The target is 2-C-methyl-D-erythritol 2,4-cyclodiphosphate synthase from Spiroplasma.

Target sequence: MQYRVGFSKDTHNLIDGHNIKLGGIEIPSNKSVEAYSDGDILYHSLAEALFGSLGLEDLGQNYNSKNMTEGFDSFIIIFDALNHLNKKNYKISNVDILIELDSPKLGQYKNEIKQKLAKELTISLDQISVKATTTEGNFENIITCYCNLIIYKSEEK

Starting minibinder: QEEDRSEEERERELARRFLRQVETLEDEDPEVAEILRRVARKGVSPPVYEKMIDMVEDIRERRRRQ

The two are predicted to dock like this:
């Protein structure tokens, strides 16, 4: 059985705003992610990890201001990544996500994010972890998302 | 001006083709169809329209094999 590892880190500034979007879930905040997209760094890092596990190029080649209108829904990137995965007959073994930010607190939302992602990725809840940590006050206007995952070749006759 | 009209016509053709393709997903993958329409409503370049059309075709190809 062939296994592949995907890894990504995505860092963005936090600016004044009204919410932070993570995995398609909108979280109330006085900050928002500074981005050309809709700012969903969870979707971006997840897609980067999936692309990396397949040996594909990073997202910037297609999902930039030349090709997308500002504020575009980042889920299209996840859909693209999953399509590549399926075409190569790979399945997700597990996904481990860590979100680093000082504010807002994500505790109330982590389970909802995890459930939504499990549905979208077609995996069970025990195959995904969504964790949060702080910068300990060192980077108050920075948000970072790390994603590590394993994929494996699905055997078909 | 003629160049601009030709490119506008090409973009309209891509948009029509995209909408037809997405409609083929309504019965099987209504959530995916809605997401793709939402992305297109925000506006995408012709290369991204082409990529989205290819994604729909790939999904249907996999469905036929099943």
């Amino acid at each position: 059985m062939q296994y592949r590892v995907g890894f990504s880190k995505d860092t963005h500034n936090l600016i004044d705003g009204h919410n932070i979007k993570l995995g398609g879930i909108e979280i109330p905040s006085n900050k928002s992610v500074e981005a050309y997209s809709d700012g969903d760094i969870l979707y971006h890092s997840l897609a980067e990890a999936l692309f990396g596990s397949l040996g594909l190029e990073d997202l910037g080649q297609n999902y930039n201001s030349k090709n997308m209108t500002e504020g575009f829904d980042s889920f299209i990137i996840i859909f693209d990544a999953l399509n590549h995965l399926n075409k190569k007959n790979y399945k997700i073994s597990n996904v481990d996500i860590l979100i680093e930010l000082d504010s807002p607190k994500l505790g109330q939302y982590k389970n909802e994010i995890k459930q939504k992602l499990a549905k979208e990725l077609t995996i069970s809840l025990d195959q995904i972890s969504v964790k949060a940590t702080t910068t300990e006050g060192n980077f108050e206007n920075i948000i970072t998302c790390y994603c590590n995952l394993i994929i494996y070749k699905s055997e078909e006759k | 001006q003629e160049e601009d009209r030709s490119e506008e016509e090409r973009e309209r053709e891509l948009a029509r083709r995209f909408l037809r393709q997405v409609e083929t997903l309504e019965d099987e993958d209504p959530e995916v169809a809605e997401i793709l329409r939402r992305v297109a409503r925000k506006g995408v370049s012709p290369p991204v329209y082409e990529k989205m059309i290819d994604m729909v075709e790939d999904i249907r190809e996999r469905r036929r094999r099943q």

Structures and outcomes alike are computed rather than measured, with each effect drawn from a comparison of predicted interfaces.

True or false: mutating the binder with V39->I and E57->Q weakens its predicted binding. False, it strengthens it. In binder helix 2, V39 rests against target I76, and the longer isoleucine reaches D73 as well, while binder V32 picks up target F75. Position 57, in helix 3, has no lasting contact either way. Fuller packing is the likely benefit, though neither mutation is tested alone. This variant becomes the template, the best design so far and the basis for further mutations.

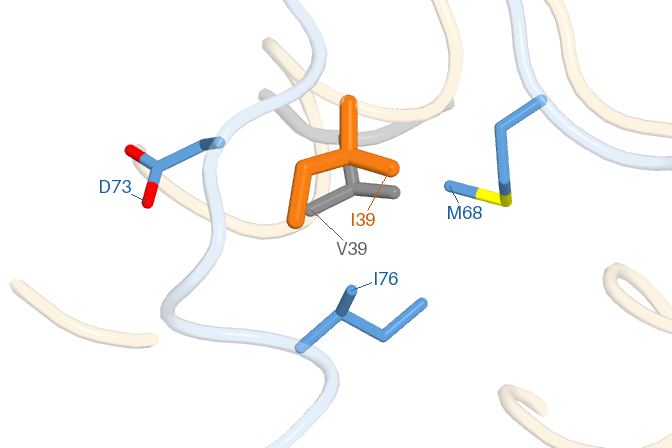
V39->I near target M68, D73 and I76, with the old side chain gray, the new one orange and the target's residues blue. Each close-up shows one of several predicted models, with close polar atoms joined by dashes; the text follows the consensus of the predictions, so the two can differ.

Is predicted binding enhanced by the V44->A variant? No, it is diminished. V44 lies in the loop between binder helices 2 and 3 and leans on target M68. With alanine, the binder cannot be placed reliably. Removing two methyl groups may leave too little nonpolar contact to steady this template, which stays unchanged.

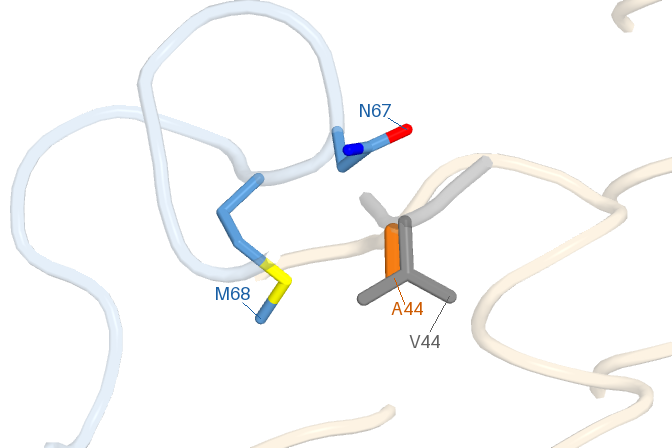
V44->A beside target N67 and M68.

Say whether E31->L, K51->T and M55->F together raise predicted binding. They don't; they lower it sharply, and the binder's position becomes uncertain. E31, in helix 2, has no regular partner in the template. In helix 3, K51 forms a salt bridge with target D80, and M55 lies across target F79, D80 and N83. Threonine cannot supply the charge, and a rigid ring may fit poorly where methionine bends, but the effects cannot be separated. The template stands.

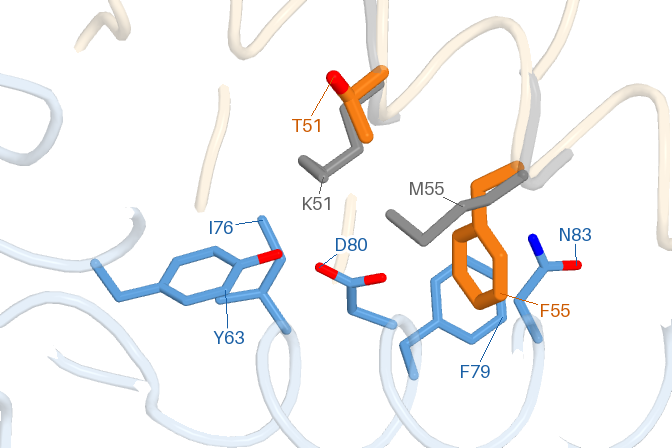
M55->F and K51->T, with the variant laid onto the earlier design's pose, near target Y63, I76, F79, D80 and N83.

True or false: G43->S with R62->K makes the binder a weaker predicted binder. True, much weaker, with no dependable pose. Loop residue G43 makes a backbone hydrogen bond to target T69, and R62 in helix 3 sits against target N86. Glycine permits backbone angles that are costly for serine, so the loop may be strained, although the shorter lysine could also contribute. Neither mutation is kept.

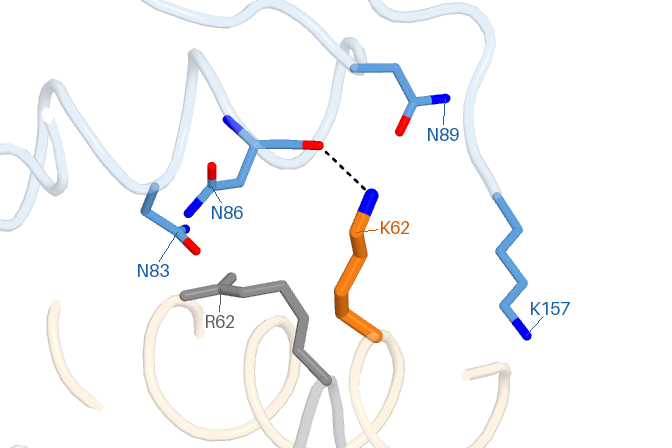
R62->K with target N83, N86, N89 and K157.

Does the variant carrying V32->A, K42->L and V48->I enhance predicted binding? No, it greatly diminishes it, and no trustworthy complex emerges. In the template, V32 touches target F75 and F79, K42 meets target G71 and F72 and hydrogen-bonds through backbone with T69, and V48 covers target N67 and M68. Alanine offers the rings less surface, leucine removes a charge and isoleucine adds bulk near the target's loop. Any of these could be responsible, and all are discarded.

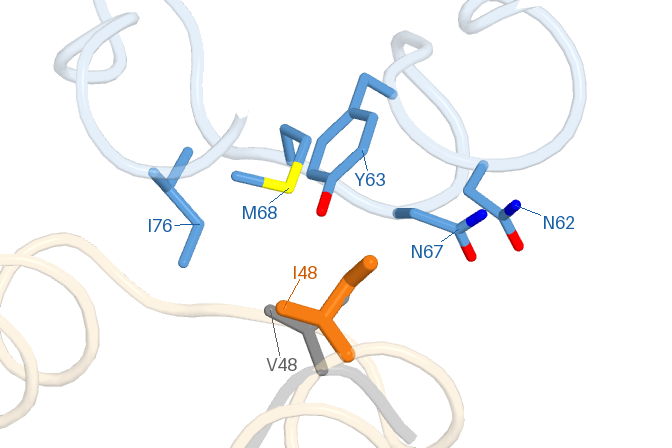
V48->I among target N62, Y63, N67, M68 and I76.

Say whether R38->N raises predicted binding. It doesn't; it lowers it. From helix 2, R38 forms a salt bridge with target D73, whereas the short, neutral asparagine finds no steady partner. Binder G43 also loses its backbone bond to target T69, and binder K42 trades packing on target G71 for a hydrogen bond. The salt bridge seems worth more than any repulsion between the arginine and nearby target K21, so R38 stays.

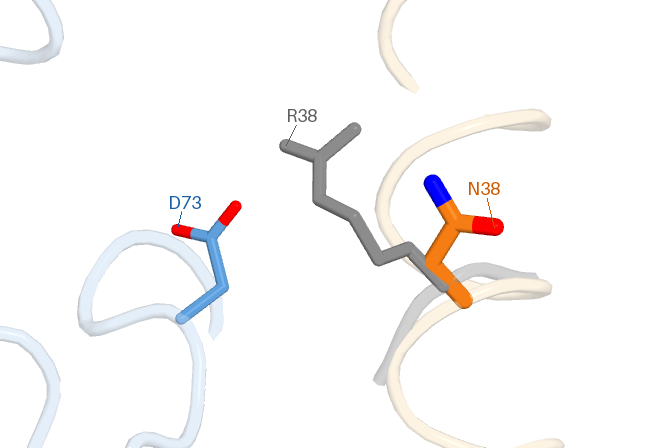
R38->N opposite target D73.

True or false: P47->E weakens predicted binding. False, it strengthens it. Neither residue makes a persistent target contact from this spot early in helix 3. Nearby, binder V48 gains target Y63, while binder S45 gives up a hydrogen bond to target N67. Replacing the rigid proline may let the helix settle differently, but the contacts do not fully explain the gain. E47 joins the template.

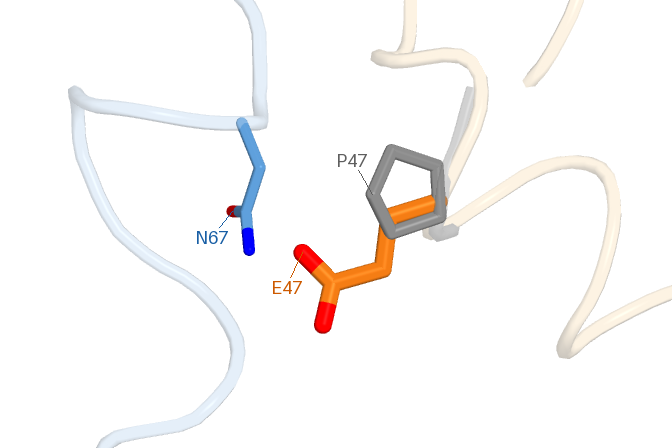
P47->E near target N67.

Is predicted binding enhanced by combining I35->M, R38->H, E47->D and D58->E? No, it falls steeply. M35 meets target F75 as isoleucine does, and D47 only grazes target N67. H38 brushes target D73 without the salt bridge. In helix 3, E58 still touches target K87 but lacks aspartate's salt bridge to it and hydrogen bond to target N83. Packing by binder V32 and K42 also thins. The lost charge pairs are plausible causes, and the template is retained.

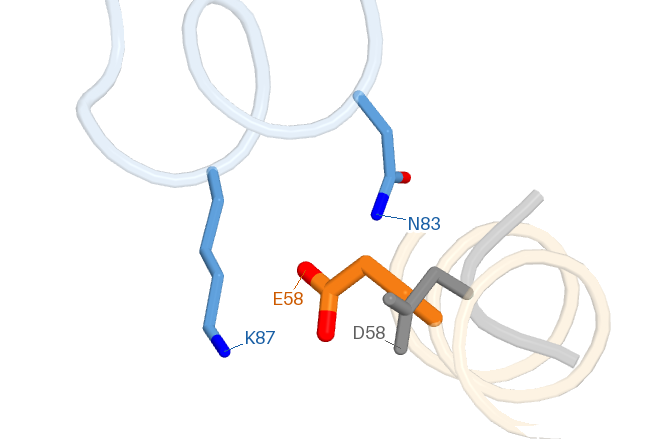
D58->E beside target N83 and K87.

Say whether V32->Y, V48->W, M55->Q and D58->E jointly raise predicted binding. They don't; it drops heavily, leaving the pose unresolved. Tryptophan may crowd the space that V48 occupies against target Y63, N67 and M68. Tyrosine and glutamine bring polar groups toward target F79, and glutamate lengthens the partner of target K87. No single culprit can be identified, and nothing is carried forward.

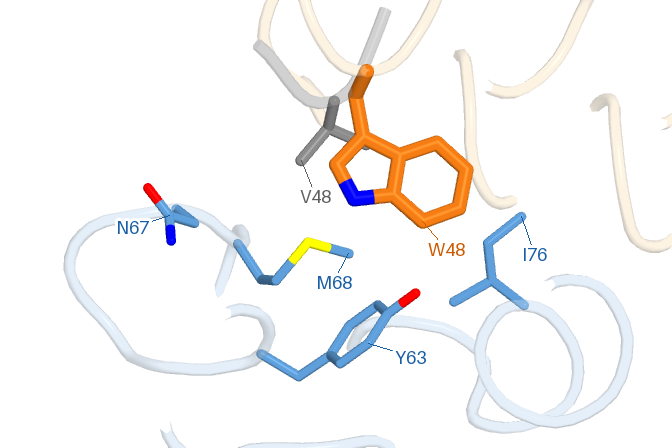
V48->W among target Y63, N67, M68 and I76.

True or false: V44->A, V56->T, I59->Y and R62->F together weaken predicted binding. False, they strengthen it. In helix 3, Y59 takes over the contact with target F79, which T56 now skims. F62 lies against target N86, giving up arginine's hydrogen bond to N83. Binder D58 loses its bond to N83 too, and V32 and K42 shed some packing. The broad aromatic faces may more than compensate. A44 still reaches target M68, so the earlier cost of alanine appears either context-dependent or outweighed. All four enter the template.

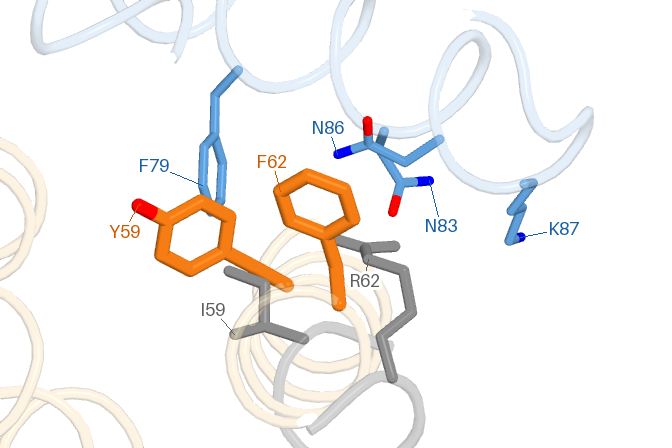
R62->F and I59->Y with target F79, N83, N86 and K87.

Is predicted binding enhanced by the V32->F, M52->L and F62->W variant? Yes, it is enhanced. F32 spans target F75 and F79, where valine by now reaches only F75. L52, in helix 3, keeps target I76 and adds F79, and W62 extends from target N86 to T122. Binder E31 also gains a salt bridge to target K119, and K42 regains target F72. Better coverage of the nonpolar patch probably helps, though the credit is shared. This is the new template.

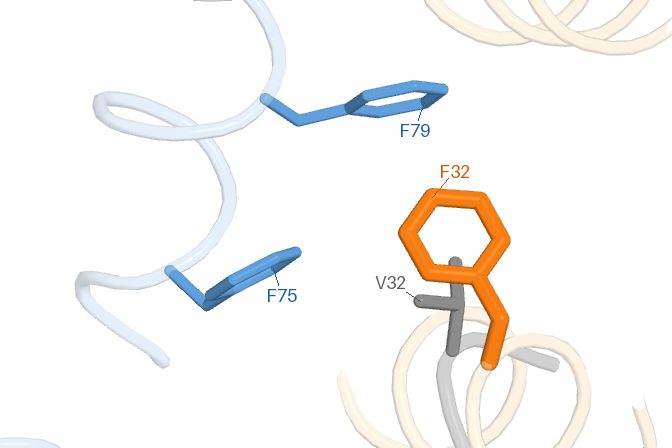
V32->F against target F75 and F79.

Say whether I35->R, M55->L and R65->A raise predicted binding. They don't; they lower it. R35 retains the contact with target F75 and bridges to D73 and E120, but it approaches the positive target K116, and binder R38 loses its own bridge to D73. L55 adds target I76 and swaps packing on N83 for a backbone hydrogen bond. Binder K51 gains target Y63, L52 loses F79, and A65, replacing an unengaged arginine, just brushes target K157. The new contacts seem to come at the expense of established ones, and the template holds.

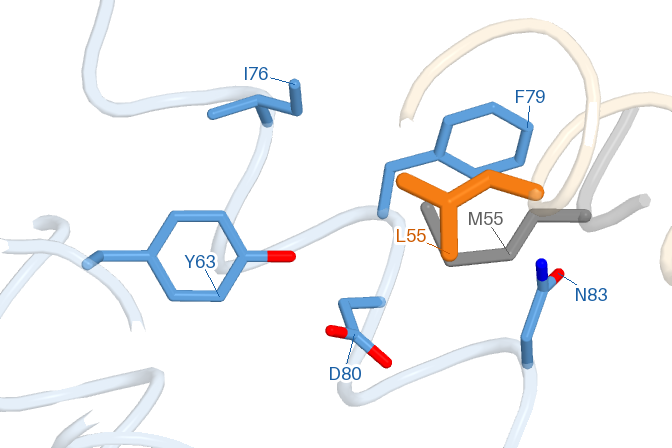
M55->L near target Y63, I76, F79, D80 and N83.

True or false: I35->R and M55->L, combined with W62->F, weaken predicted binding. True, and by a wide margin. R35 again pairs with target D73 and E120 near K116, L55 sits on target F79 and D80, and F62 falls short of target T122. Around the binder's loop, K42 loses target F72, A44 loses M68 and S45 loses its backbone bond to N67. Loosening at both ends of the interface may explain the size of the drop. The variant is set aside.

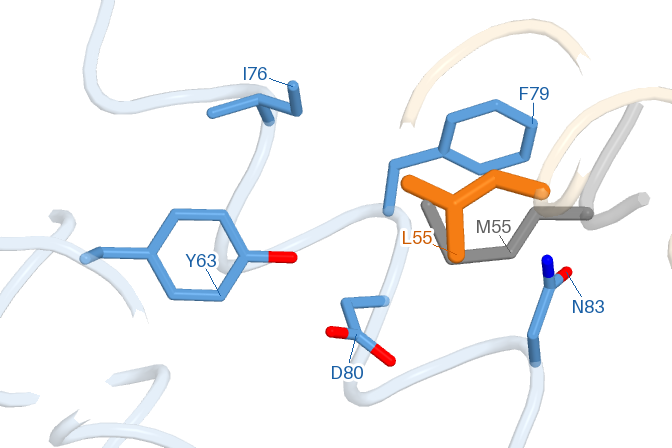
M55->L with target Y63, I76, F79, D80 and N83.

Does pairing S45->T with W62->F enhance predicted binding? No, it is essentially unaltered. In the loop, threonine preserves serine's packing and backbone bond with target N67, as suits an interaction that relies on the main chain. F62 keeps target N86 and loses T122, while binder D58 recovers its hydrogen bond to target N83. Either ring therefore seems acceptable at 62, and the template keeps S45 and W62.

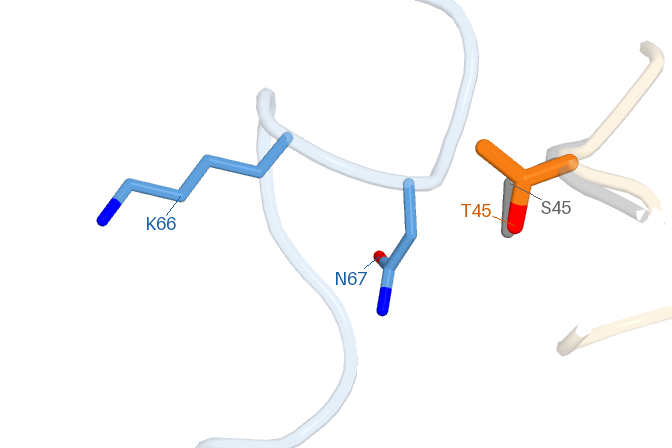
S45->T beside target K66 and N67.

Say whether I39->F, A44->L, D58->A and W62->N raise predicted binding. They don't; they lower it greatly. F39 adds target F75 to D73 and I76, but L44 comes away from target M68, and the backbone bonds of binder K42 to T69 and S45 to N67 vanish. A58 cannot form the salt bridge to target K87, and N62 makes only glancing contact with target N86. Extra bulk may displace the loop just as smaller residues loosen helix 3. None is adopted.

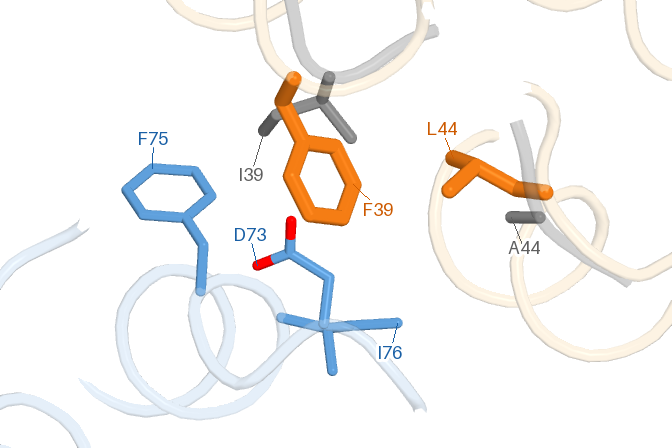
I39->F and A44->L, with the old binder laid onto the new pose, near target D73, F75 and I76.

True or false: M55->L on its own weakens predicted binding. True, it becomes weaker. Leucine keeps target F79 and D80, adds I76 and makes a backbone hydrogen bond with N83, but the binder shifts. Its R38 loses target D73, I39 loses I76, and K42 loses its bond to T69 and nears the like-charged K21. New contacts from binder S45 to target T69 and W62 to the N86 backbone do not make up for this. Unbranched methionine apparently fits without disturbing helix 2, so it remains.

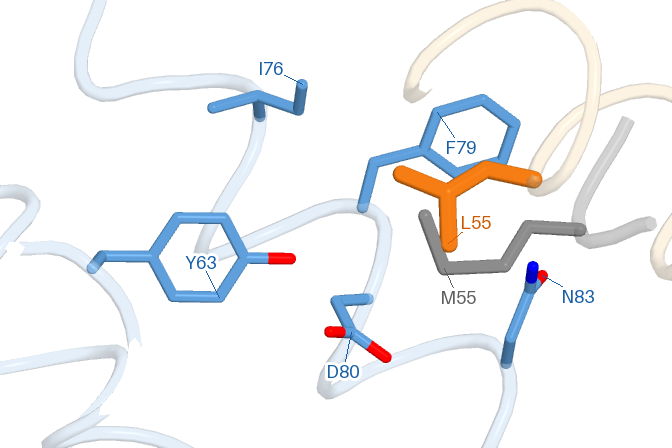
M55->L among target Y63, I76, F79, D80 and N83.

The best design carries V32->F, V39->I, V44->A, P47->E, M52->L, V56->T, E57->Q, I59->Y and R62->W. Its interface is confidently modelled, and its predicted binding is far better than that of the starting design.

Final sequence: QEEDRSEEERERELARRFLRQVETLEDEDPEFAEILRRIARKGASPEVYEKLIDMTQDYREWRRRQ

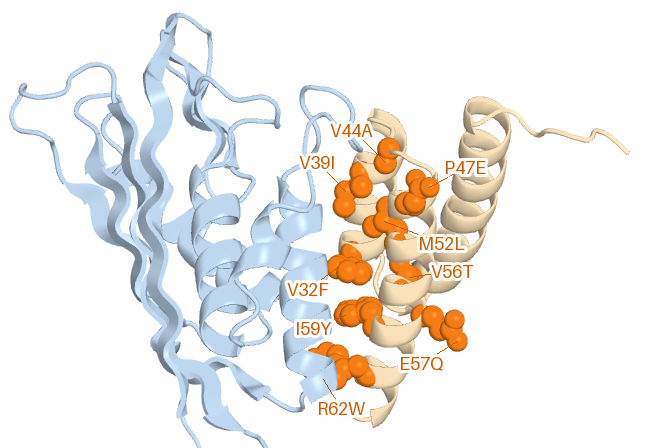
The final complex, with the target pale blue, the binder pale orange and the side chains that differ from the start as orange spheres.

For this target, the predictions favor nonpolar cover over the helical patch of F75, I76 and F79. The binder supplies it with aromatics at 32 and 59, aliphatic residues at 35, 36, 39 and 52, and a flexible methionine at 55. Another aromatic at 62 suits target N86, although these choices are mostly supported in combination. Around that core, the predictions favor salt bridges from binder R38, K51, D58 and E31 to target D73, D80, K87 and K119, respectively, with R38 the most directly supported.

They also favor a compact binder loop, with G43, a small nonpolar residue at 44 and serine or threonine at 45, holding its backbone against target N67 and T69. Beside it, valine suits 48, and glutamate does better than proline at 47. The changes to avoid are shortening R38, putting leucine at 55 and, less certainly, adding bulk around the loop or arginine at 35. Added contacts tend to fare poorly in these predictions when they cost the D73 salt bridge or loosen the loop's hold on the target.